# Fitting a nanobody to a helical face of a PRD domain

The surface this nanobody covers is mostly helical, with exposed isoleucines and valines set among histidines, asparagines and a few charged side chains. It belongs to our target, a PRD domain-containing protein from Lactobacillus gigeriorum.

Target sequence: MVLLLSKNAKDLLEKIHDSSLYLKVISFVQGLIDKNQLEPTEIQEKVLVNHLIEMVGRAKNGTALEEVDPVIFSNVSNSSLELADKVVKYIEKNIGKLSESEKYVLSIHFENMIIN

Starting nanobody: QVQLQESGGGLVQAGGSLRLSCAASGRTSSLLVMGWFRKAPGKEREFVAAIWLFDSFEYYADSVKGRFAFSRDNAKNTVYLQMNSLKPEDTAVYYCVASRLNFGLIDRENAYDYWGQGTQVTVSS

Backbone model:
Amino acid sequence: MVLLLSKNAKDLLEKIHDSSLYLKVISFVQGLIDKNQLEPTEIQEKVLVNHLIEMVGRAKNGTALEEVDPVIFSNVSNSSLELADKVVKYIEKNIGKLSESEKYVLSIHFENMIIN
Amino acid sequence: QVQLQESGGGLVQAGGSLRLSCAASGRTSSLLVMGWFRKAPGKEREFVAAIWLFDSFEYYADSVKGRFAFSRDNAKNTVYLQMNSLKPEDTAVYYCVASRLNFGLIDRENAYDYWGQGTQVTVSS
């Protein structure tokens, strides 16, 4: 199912000169979804793909996501935070640094798939 | 506790435009998504549009894509819905909605913890 998230990315990536890093991150996340037997809805996939594209863009450009109120994340499961951390670490290793807020905001996407 | 206050509804001729506003007050730092539902006479409430407050993602129902657009004023905790090319079938009460953590699906009513009182939009032919 490598095509699931990349299918949703196709229109968004047409405007980007070099989409190879974007597709690598999307494929990595698809692997996490499959390994953890998550079943996102079509809307959840679209929201996640858009977020990942913005996230990679921020890492490439060195821009920071806005600071977030930590109270928002007090009820996010450890498993959702761990999945988000893996993605952040993957992006930081291969592309560029991300703010701490990126892990917390991304974790919401995984949490939503779990509580389906 | 979050309160949502809609404004900007009214009567407009088909093809016209309106801008809805939704001002959030209370514990607004806990909000992740804001959006709109609408209820037309004789129909069930339906999803119109939503925006993720922490990124640039906007999602629109097919019936309003290309005609409706979000904007926001973070300093006032307010989102706006610009409604262009209005049609008689857009006539409805429009409800502002907002969600904290633990929402399931962005287009589902049960994803939203907070609901406004509604503002009437009437599009005459």
């Amino acid at each position: 199912m490598v095509l699931l998230l990349s299918k949703n990315a196709k229109d968004l990536l047409e405007k980007i000169h070099d989409s190879s890093l974007y597709l690598k991150v999307i494929s990595f996340v698809q692997g996490l979804i499959d390994k953890n037997q998550l079943e996102p809805t079509e809307i959840q996939e679209k929201v996640l793909v858009n977020h990942l594209i913005e996230m990679v863009g921020r890492a490439k450009n060195g821009t920071a996501l806005e600071e977030v109120d930590p109270v928002i994340f007090s009820n996010v499961s450890n498993s959702s935070l761990e999945l988000a951390d893996k993605v952040v670490k993957y992006i930081e290793k291969n592309i560029g640094k991300l703010s701490e807020s990126e892990k917390y905001v991304l974790s919401i996407h995984f949490e939503n798939m779990i509580i389906n | 506790q979050v309160q949502l206050q809609e404004s900007g509804g009214g009567l407009v001729q088909a093809g016209g435009s309106l801008r809805l506003s939704c001002a959030a007050s209370g514990r607004t730092s806990s909000l992740l998504v804001m959006g709109w539902f609408r209820k037309a006479p004789g129909k069930e409430r339906e999803f119109v549009a939503a925006i993720w407050l922490f990124d640039s993602f906007e999602y629109y129902a097919d019936s309003v894509k290309g005609r409706f657009a979000f904007s926001r004023d973070n300093a006032k905790n307010t989102v706006y819905l610009q409604m262009n090319s209005l049609k008689p079938e857009d006539t409805a009460v429009y409800y502002c909605v907002a969600s904290r953590l633990n929402f399931g699906l962005i287009d589902r009513e049960n994803a939203y913890d907070y609901w406004g009182q509604g503002t009437q939009v009437t599009v005459s032919s």

Every structure and binding change here comes from computer prediction, with nothing measured at the bench. Numbering runs sequentially along each chain and follows no antibody scheme. Substitutions are always in the binder, and each round builds on, and is compared with, the best design so far.

## 1. F57L and L101H

Is predicted binding tighter or looser after F57L and L101H? Much looser, so both are dropped. F57 in CDR2 normally lies against the target's K46, V47 and N50, while L101 in CDR3 meets target I108. With a smaller side chain at one site and a polar ring at the other, the binder has no reliable modelled position. Either change could be responsible.

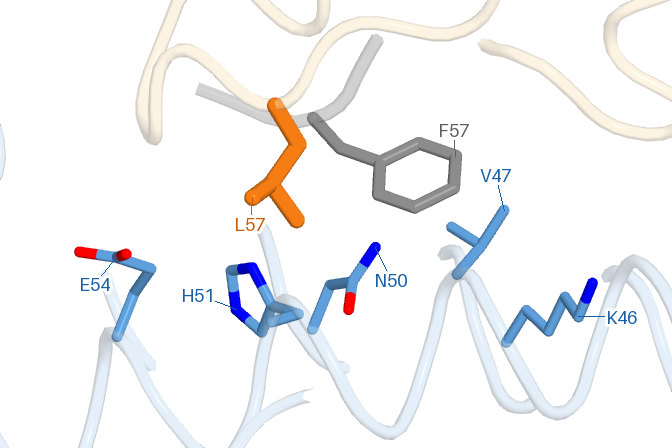
F57L near target K46, V47, N50, H51 and E54, with the old side chain gray, the new one orange and target residues blue. Throughout, dashed lines are the polar contacts of just the one model drawn; some don't hold up in repeat predictions, and the text doesn't count them.

## 2. L105R

Would a colleague be right to expect weaker binding from L105R? No, it is predicted to bind more strongly, and R105 stays. The CDR3 leucine touches target T41, whereas the arginine finds no stable partner, and binder S56 loses its hydrogen bond to target E54. These contacts don't explain the gain.

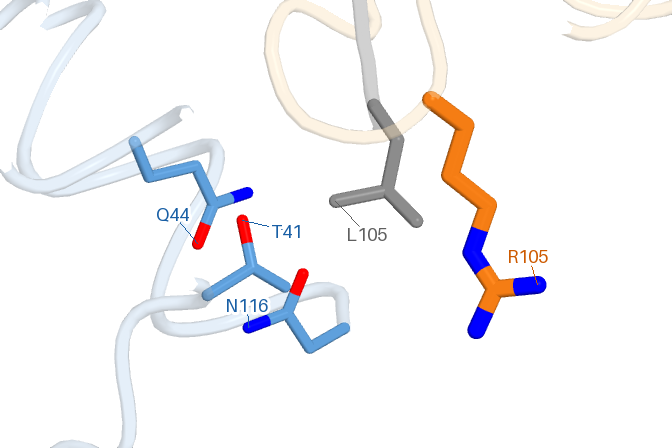
L105R beside target T41, Q44 and N116.

## 3. F103Y

Briefly, what does F103Y do to predicted binding? Essentially nothing, and F103 remains. This CDR3 ring trades the target's I108 and N112 for I115 when it gains a hydroxyl, apparently an even exchange.

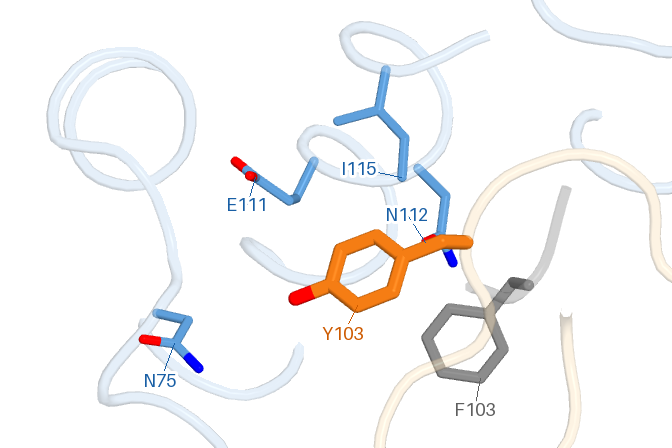
F103Y near target N75, E111, N112 and I115, with the old binder overlaid on the new pose.

## 4. F57L, Y59L and F103L

Might F57L, Y59L and F103L together be favourable? No, the prediction is strongly unfavourable, and none is kept. L57 holds the target's V47 and N50 but loses K46, and L59 shifts from target I43 to V47. L103 gives up target I108 and only grazes E111, N112 and I115. Binder F54 and I106 also lose target V105 and I43, respectively. Leucine may be too small to replace these rings, though we can't apportion the loss.

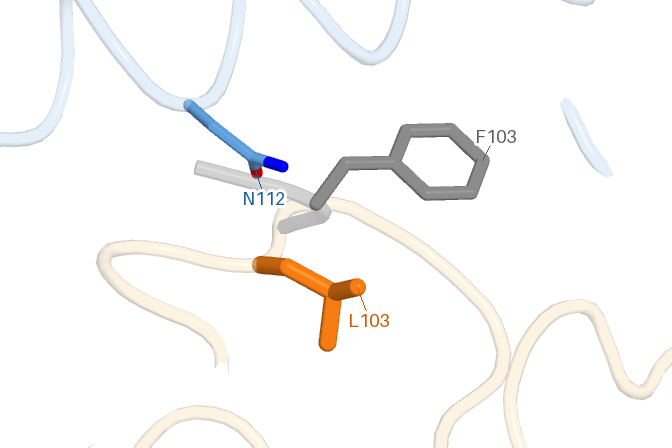
F103L and target N112, with the old binder overlaid on the new pose.

## 5. L32N and W52I

Do L32N and W52I strengthen or weaken the modelled complex? They strengthen it, and both carry forward. In CDR1, L32 rests against target I72 and I108, while N32 just brushes I108. In CDR2, I52 keeps the tryptophan's contact with target V47 but lets go of I43.

The gains appear elsewhere: binder F54 reaches target I108, D55 meets target V47, and the L101 backbone hydrogen-bonds to target N112. Less bulk may let the neighbouring residues settle closer.

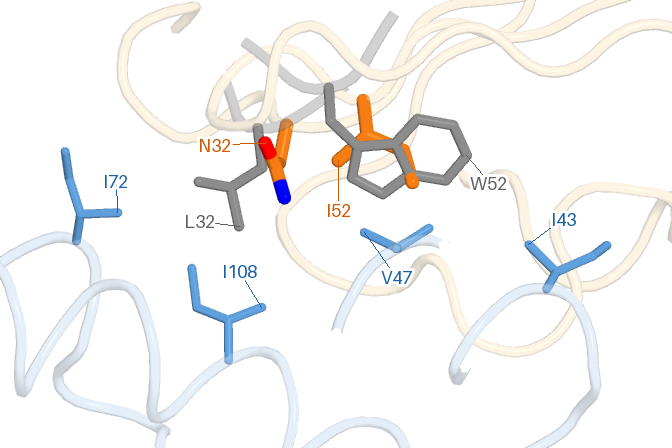
W52I and L32N among target I43, V47, I72 and I108.

## 6. L101P

Tighter or looser with L101P? Looser, by prediction, so leucine stays. Proline keeps target I108 and adds I72, but the backbone hydrogen bond to target N112 disappears. Binder F54 loses target I108, and D55 loses both target V47 and its hydrogen bond to H109. Proline restricts the backbone and lacks an amide hydrogen, which may unsettle CDR3 and its neighbours.

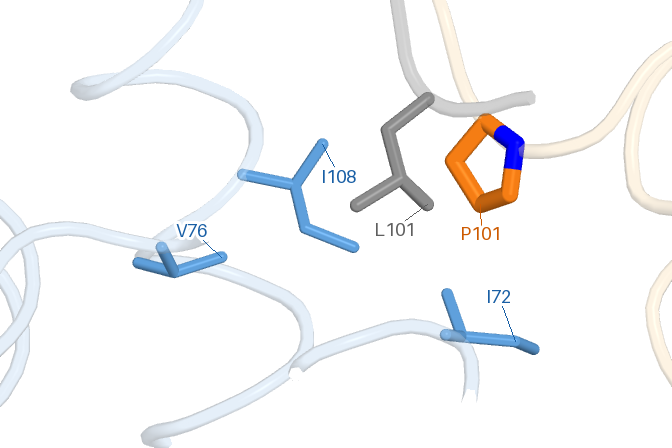
L101P near target I72, V76 and I108.

## 7. S29D, D55Y and F103I

Is it true that S29D, D55Y and F103I make a poorer binder? Yes, a far poorer one in the prediction, and all are discarded. S29 in CDR1 skims target I72, whereas D29 brings a negative charge close to target D69. Y55 keeps the aspartate's hydrogen bond to target H109 but loses the one to H51, leaning on H51 and V105 instead. I103 retains target I108 and H109 but loses V47 and its backbone bond to N112. Repulsion and lost hydrogen bonds could both contribute.

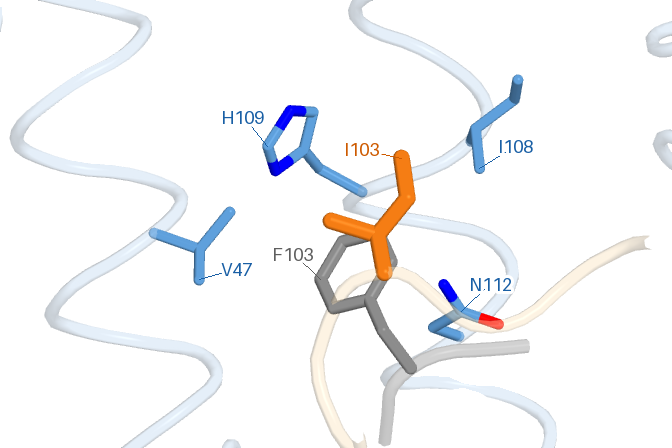
F103I among target V47, I108, H109 and N112.

## 8. N102I and D107I

In short, how do N102I and D107I affect predicted binding? Hardly at all, so neither is adopted. In CDR3, N102 only brushes target N112 and I115, while I102 sits against E111 and I115. D107 has no stable partner, and I107 just reaches target I43. The added hydrophobic contact brings no net benefit.

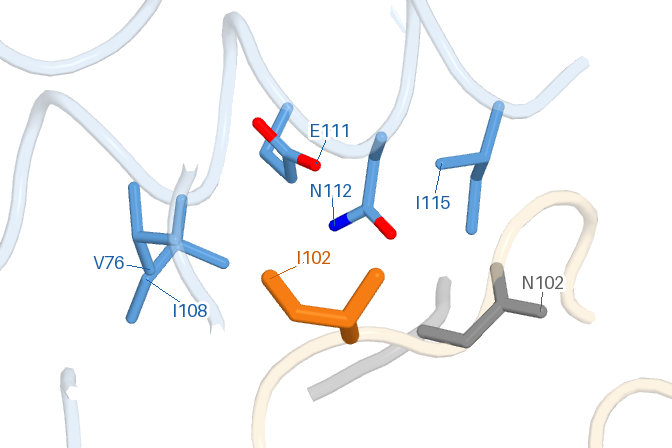
N102I near target V76, I108, E111, N112 and I115.

## 9. N102I

Could N102I be favourable on its own? No, it is predicted to be very unfavourable, and is set aside. I102 now lies against target N112, and the L101 backbone loses its bond to that residue. L101 gains target F73, but binder D55 and F103 both lose target V47. Comparison with round 8 suggests that D107I offsets this penalty, and that I102 depends on its surroundings.

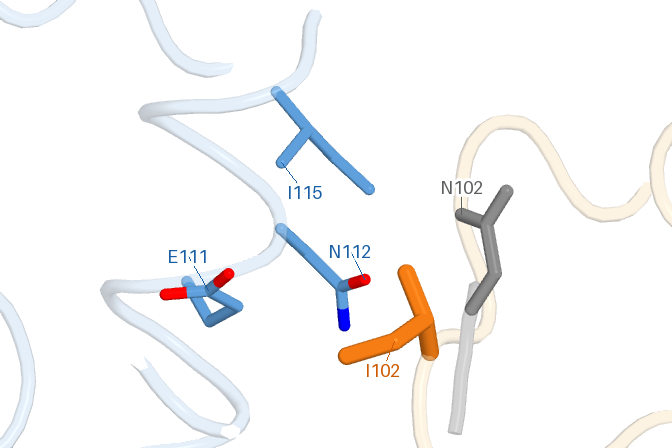
N102I beside target E111, N112 and I115.

## 10. F57L and L101P

Does pairing F57L with L101P strengthen or weaken the complex? It greatly weakens the modelled complex, and both are dropped. No dependable pose emerges to show what becomes of F57's contacts with target K46, V47 and N50, or L101's with I108 and N112. L101P alone costs less, which suggests the F57 ring matters in its own right.

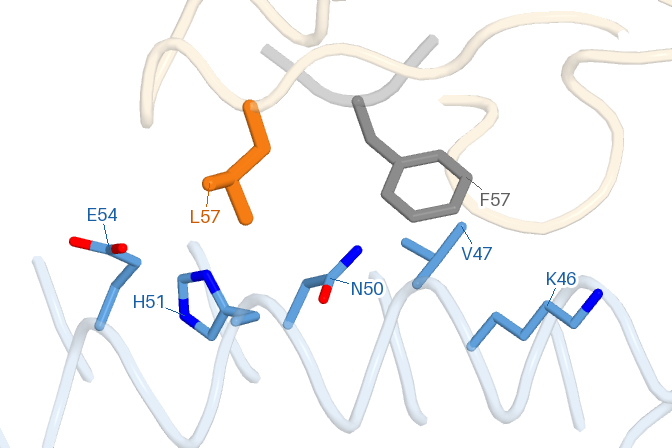
F57L near target K46, V47, N50, H51 and E54.

## 11. N102S and G104S

Tighter or looser after N102S and G104S? Neither, really, in the prediction, so the design is unchanged. S102 turns a light touch on target N112 into a hydrogen bond. At CDR3 position 104, glycine's backbone bonds to target N112, while serine bonds to Q44, N112 and N116. Exposed polar groups already bond well to water, which may be why the extra bonds earn nothing.

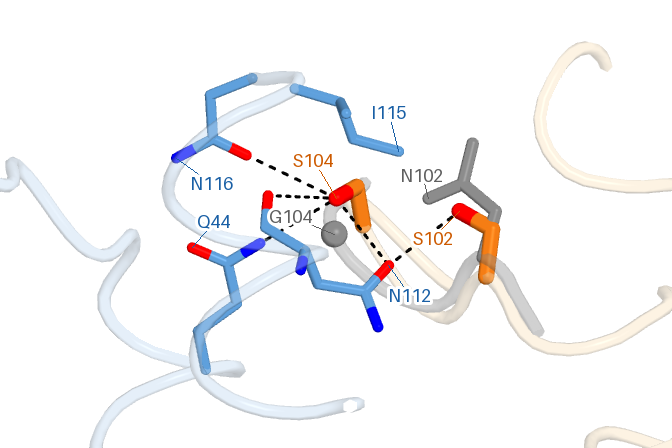
G104S and N102S near target Q44, N112, I115 and N116.

## 12. D55E, N102I and F103Y

Should we believe a colleague who expects weaker binding from D55E, N102I and F103Y? No, predicted binding is stronger, and all three are kept. The longer E55 preserves the hydrogen bonds to target H51 and H109 and lies against both rings, giving up V47. I102 goes from asparagine's faint contacts to nestling against target I108, E111 and I115. Y103 leaves target V47, I108 and H109, but keeps its backbone bond to N112 and adds a side-chain bond.

Binder L101 exchanges its bond to target N112 for contact with F73. The G104 backbone bonds to target Q44, and D107 meets target I43. Neither N102I nor F103Y helps alone in earlier rounds, so the benefit may lie in the combination.

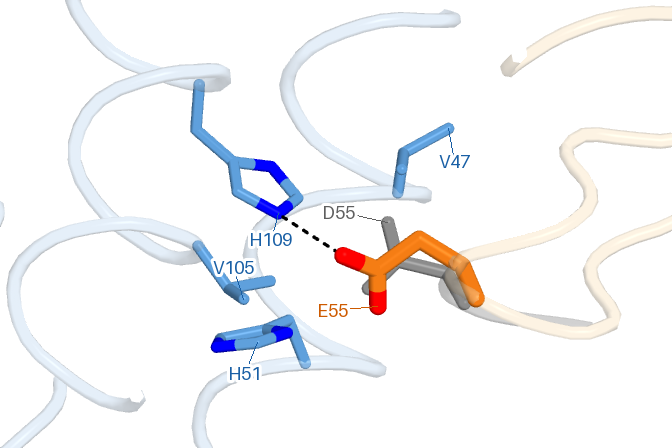
D55E among target V47, H51, V105 and H109.

## 13. S29N, S30T and E55D

Briefly, what comes of S29N, S30T and E55D? No real change in predicted binding, and none is retained. In CDR1, N29 skims target I72 as serine does, while T30 makes firmer contact there. D55 no longer lies against target H109 but still hydrogen-bonds to it and to H51, suggesting that either acid can serve.

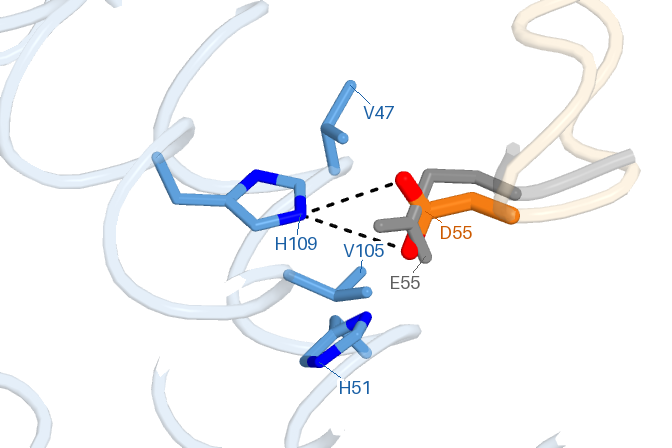
E55D among target V47, H51, V105 and H109.

## 14. N32Y and Y103F

May I ask whether N32Y and Y103F are favourable? They are strongly unfavourable in the model, and both are dropped. Y32 presses on target I108, which asparagine only grazes. F103 moves to target I115 and loses the hydrogen bonds to N112. Binder E55, L101 and I102 also lose packing against target H109, F73 and I108, respectively. Crowding at position 32, the missing hydroxyl, or both could be at work.

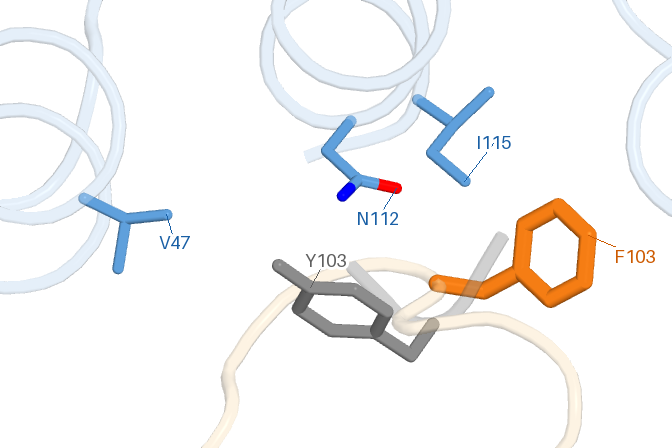
Y103F near target V47, N112 and I115.

## 15. I106V

Does I106V strengthen or weaken the predicted complex? It weakens it sharply, so isoleucine stays. Both versions of this CDR3 residue touch target I43, but with valine the neighbouring D107 loses its own contact there. Removing one carbon may loosen the local fit, though the contacts hardly explain so large a drop.

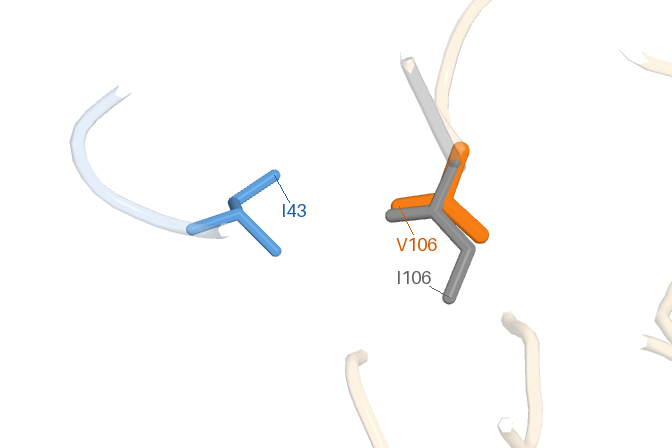
I106V beside target I43.

## What this target wants

The best design comes from round 12 and carries L32N, W52I, D55E, N102I, F103Y and L105R. It is predicted to bind far better than the starting nanobody, with a confidently modelled interface.

Final nanobody: QVQLQESGGGLVQAGGSLRLSCAASGRTSSLNVMGWFRKAPGKEREFVAAIILFESFEYYADSVKGRFAFSRDNAKNTVYLQMNSLKPEDTAVYYCVASRLIYGRIDRENAYDYWGQGTQVTVSS

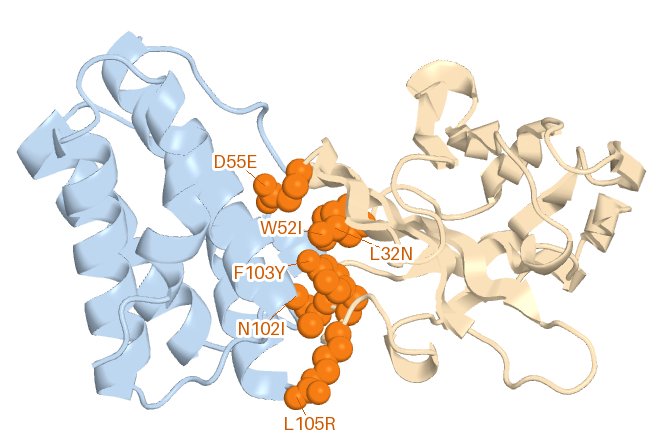
The final complex, with the target pale blue, the binder pale orange and side chains that differ from the start as orange spheres.

In CDR2, the predictions favor an acid at position 55 for the target's H51 and H109, and phenylalanine at 57 across target K46, V47 and N50. Around them, binder I52 covers target V47, F54 meets target V105 and I108, and Y59 meets target I43. The smaller N32 and I52 are favored as a pair.

In CDR3, they favor leucine at 101 against target F73 and I108, and isoleucine at 106 against target I43. An aromatic at 103 and the G104 backbone engage target N112. I102 reaches target I108, E111 and I115, but improves predicted binding only alongside E55 and Y103. Arginine is preferred to leucine at 105, near target T41, for reasons that remain unclear.

The predictions argue against proline at 101, valine at 106 and N102I alone. On evidence from combined substitutions, they also discourage replacing the rings at 57, 59 and 103 with aliphatic side chains, putting tyrosine at 32 or 55, and placing a negative charge beside target D69.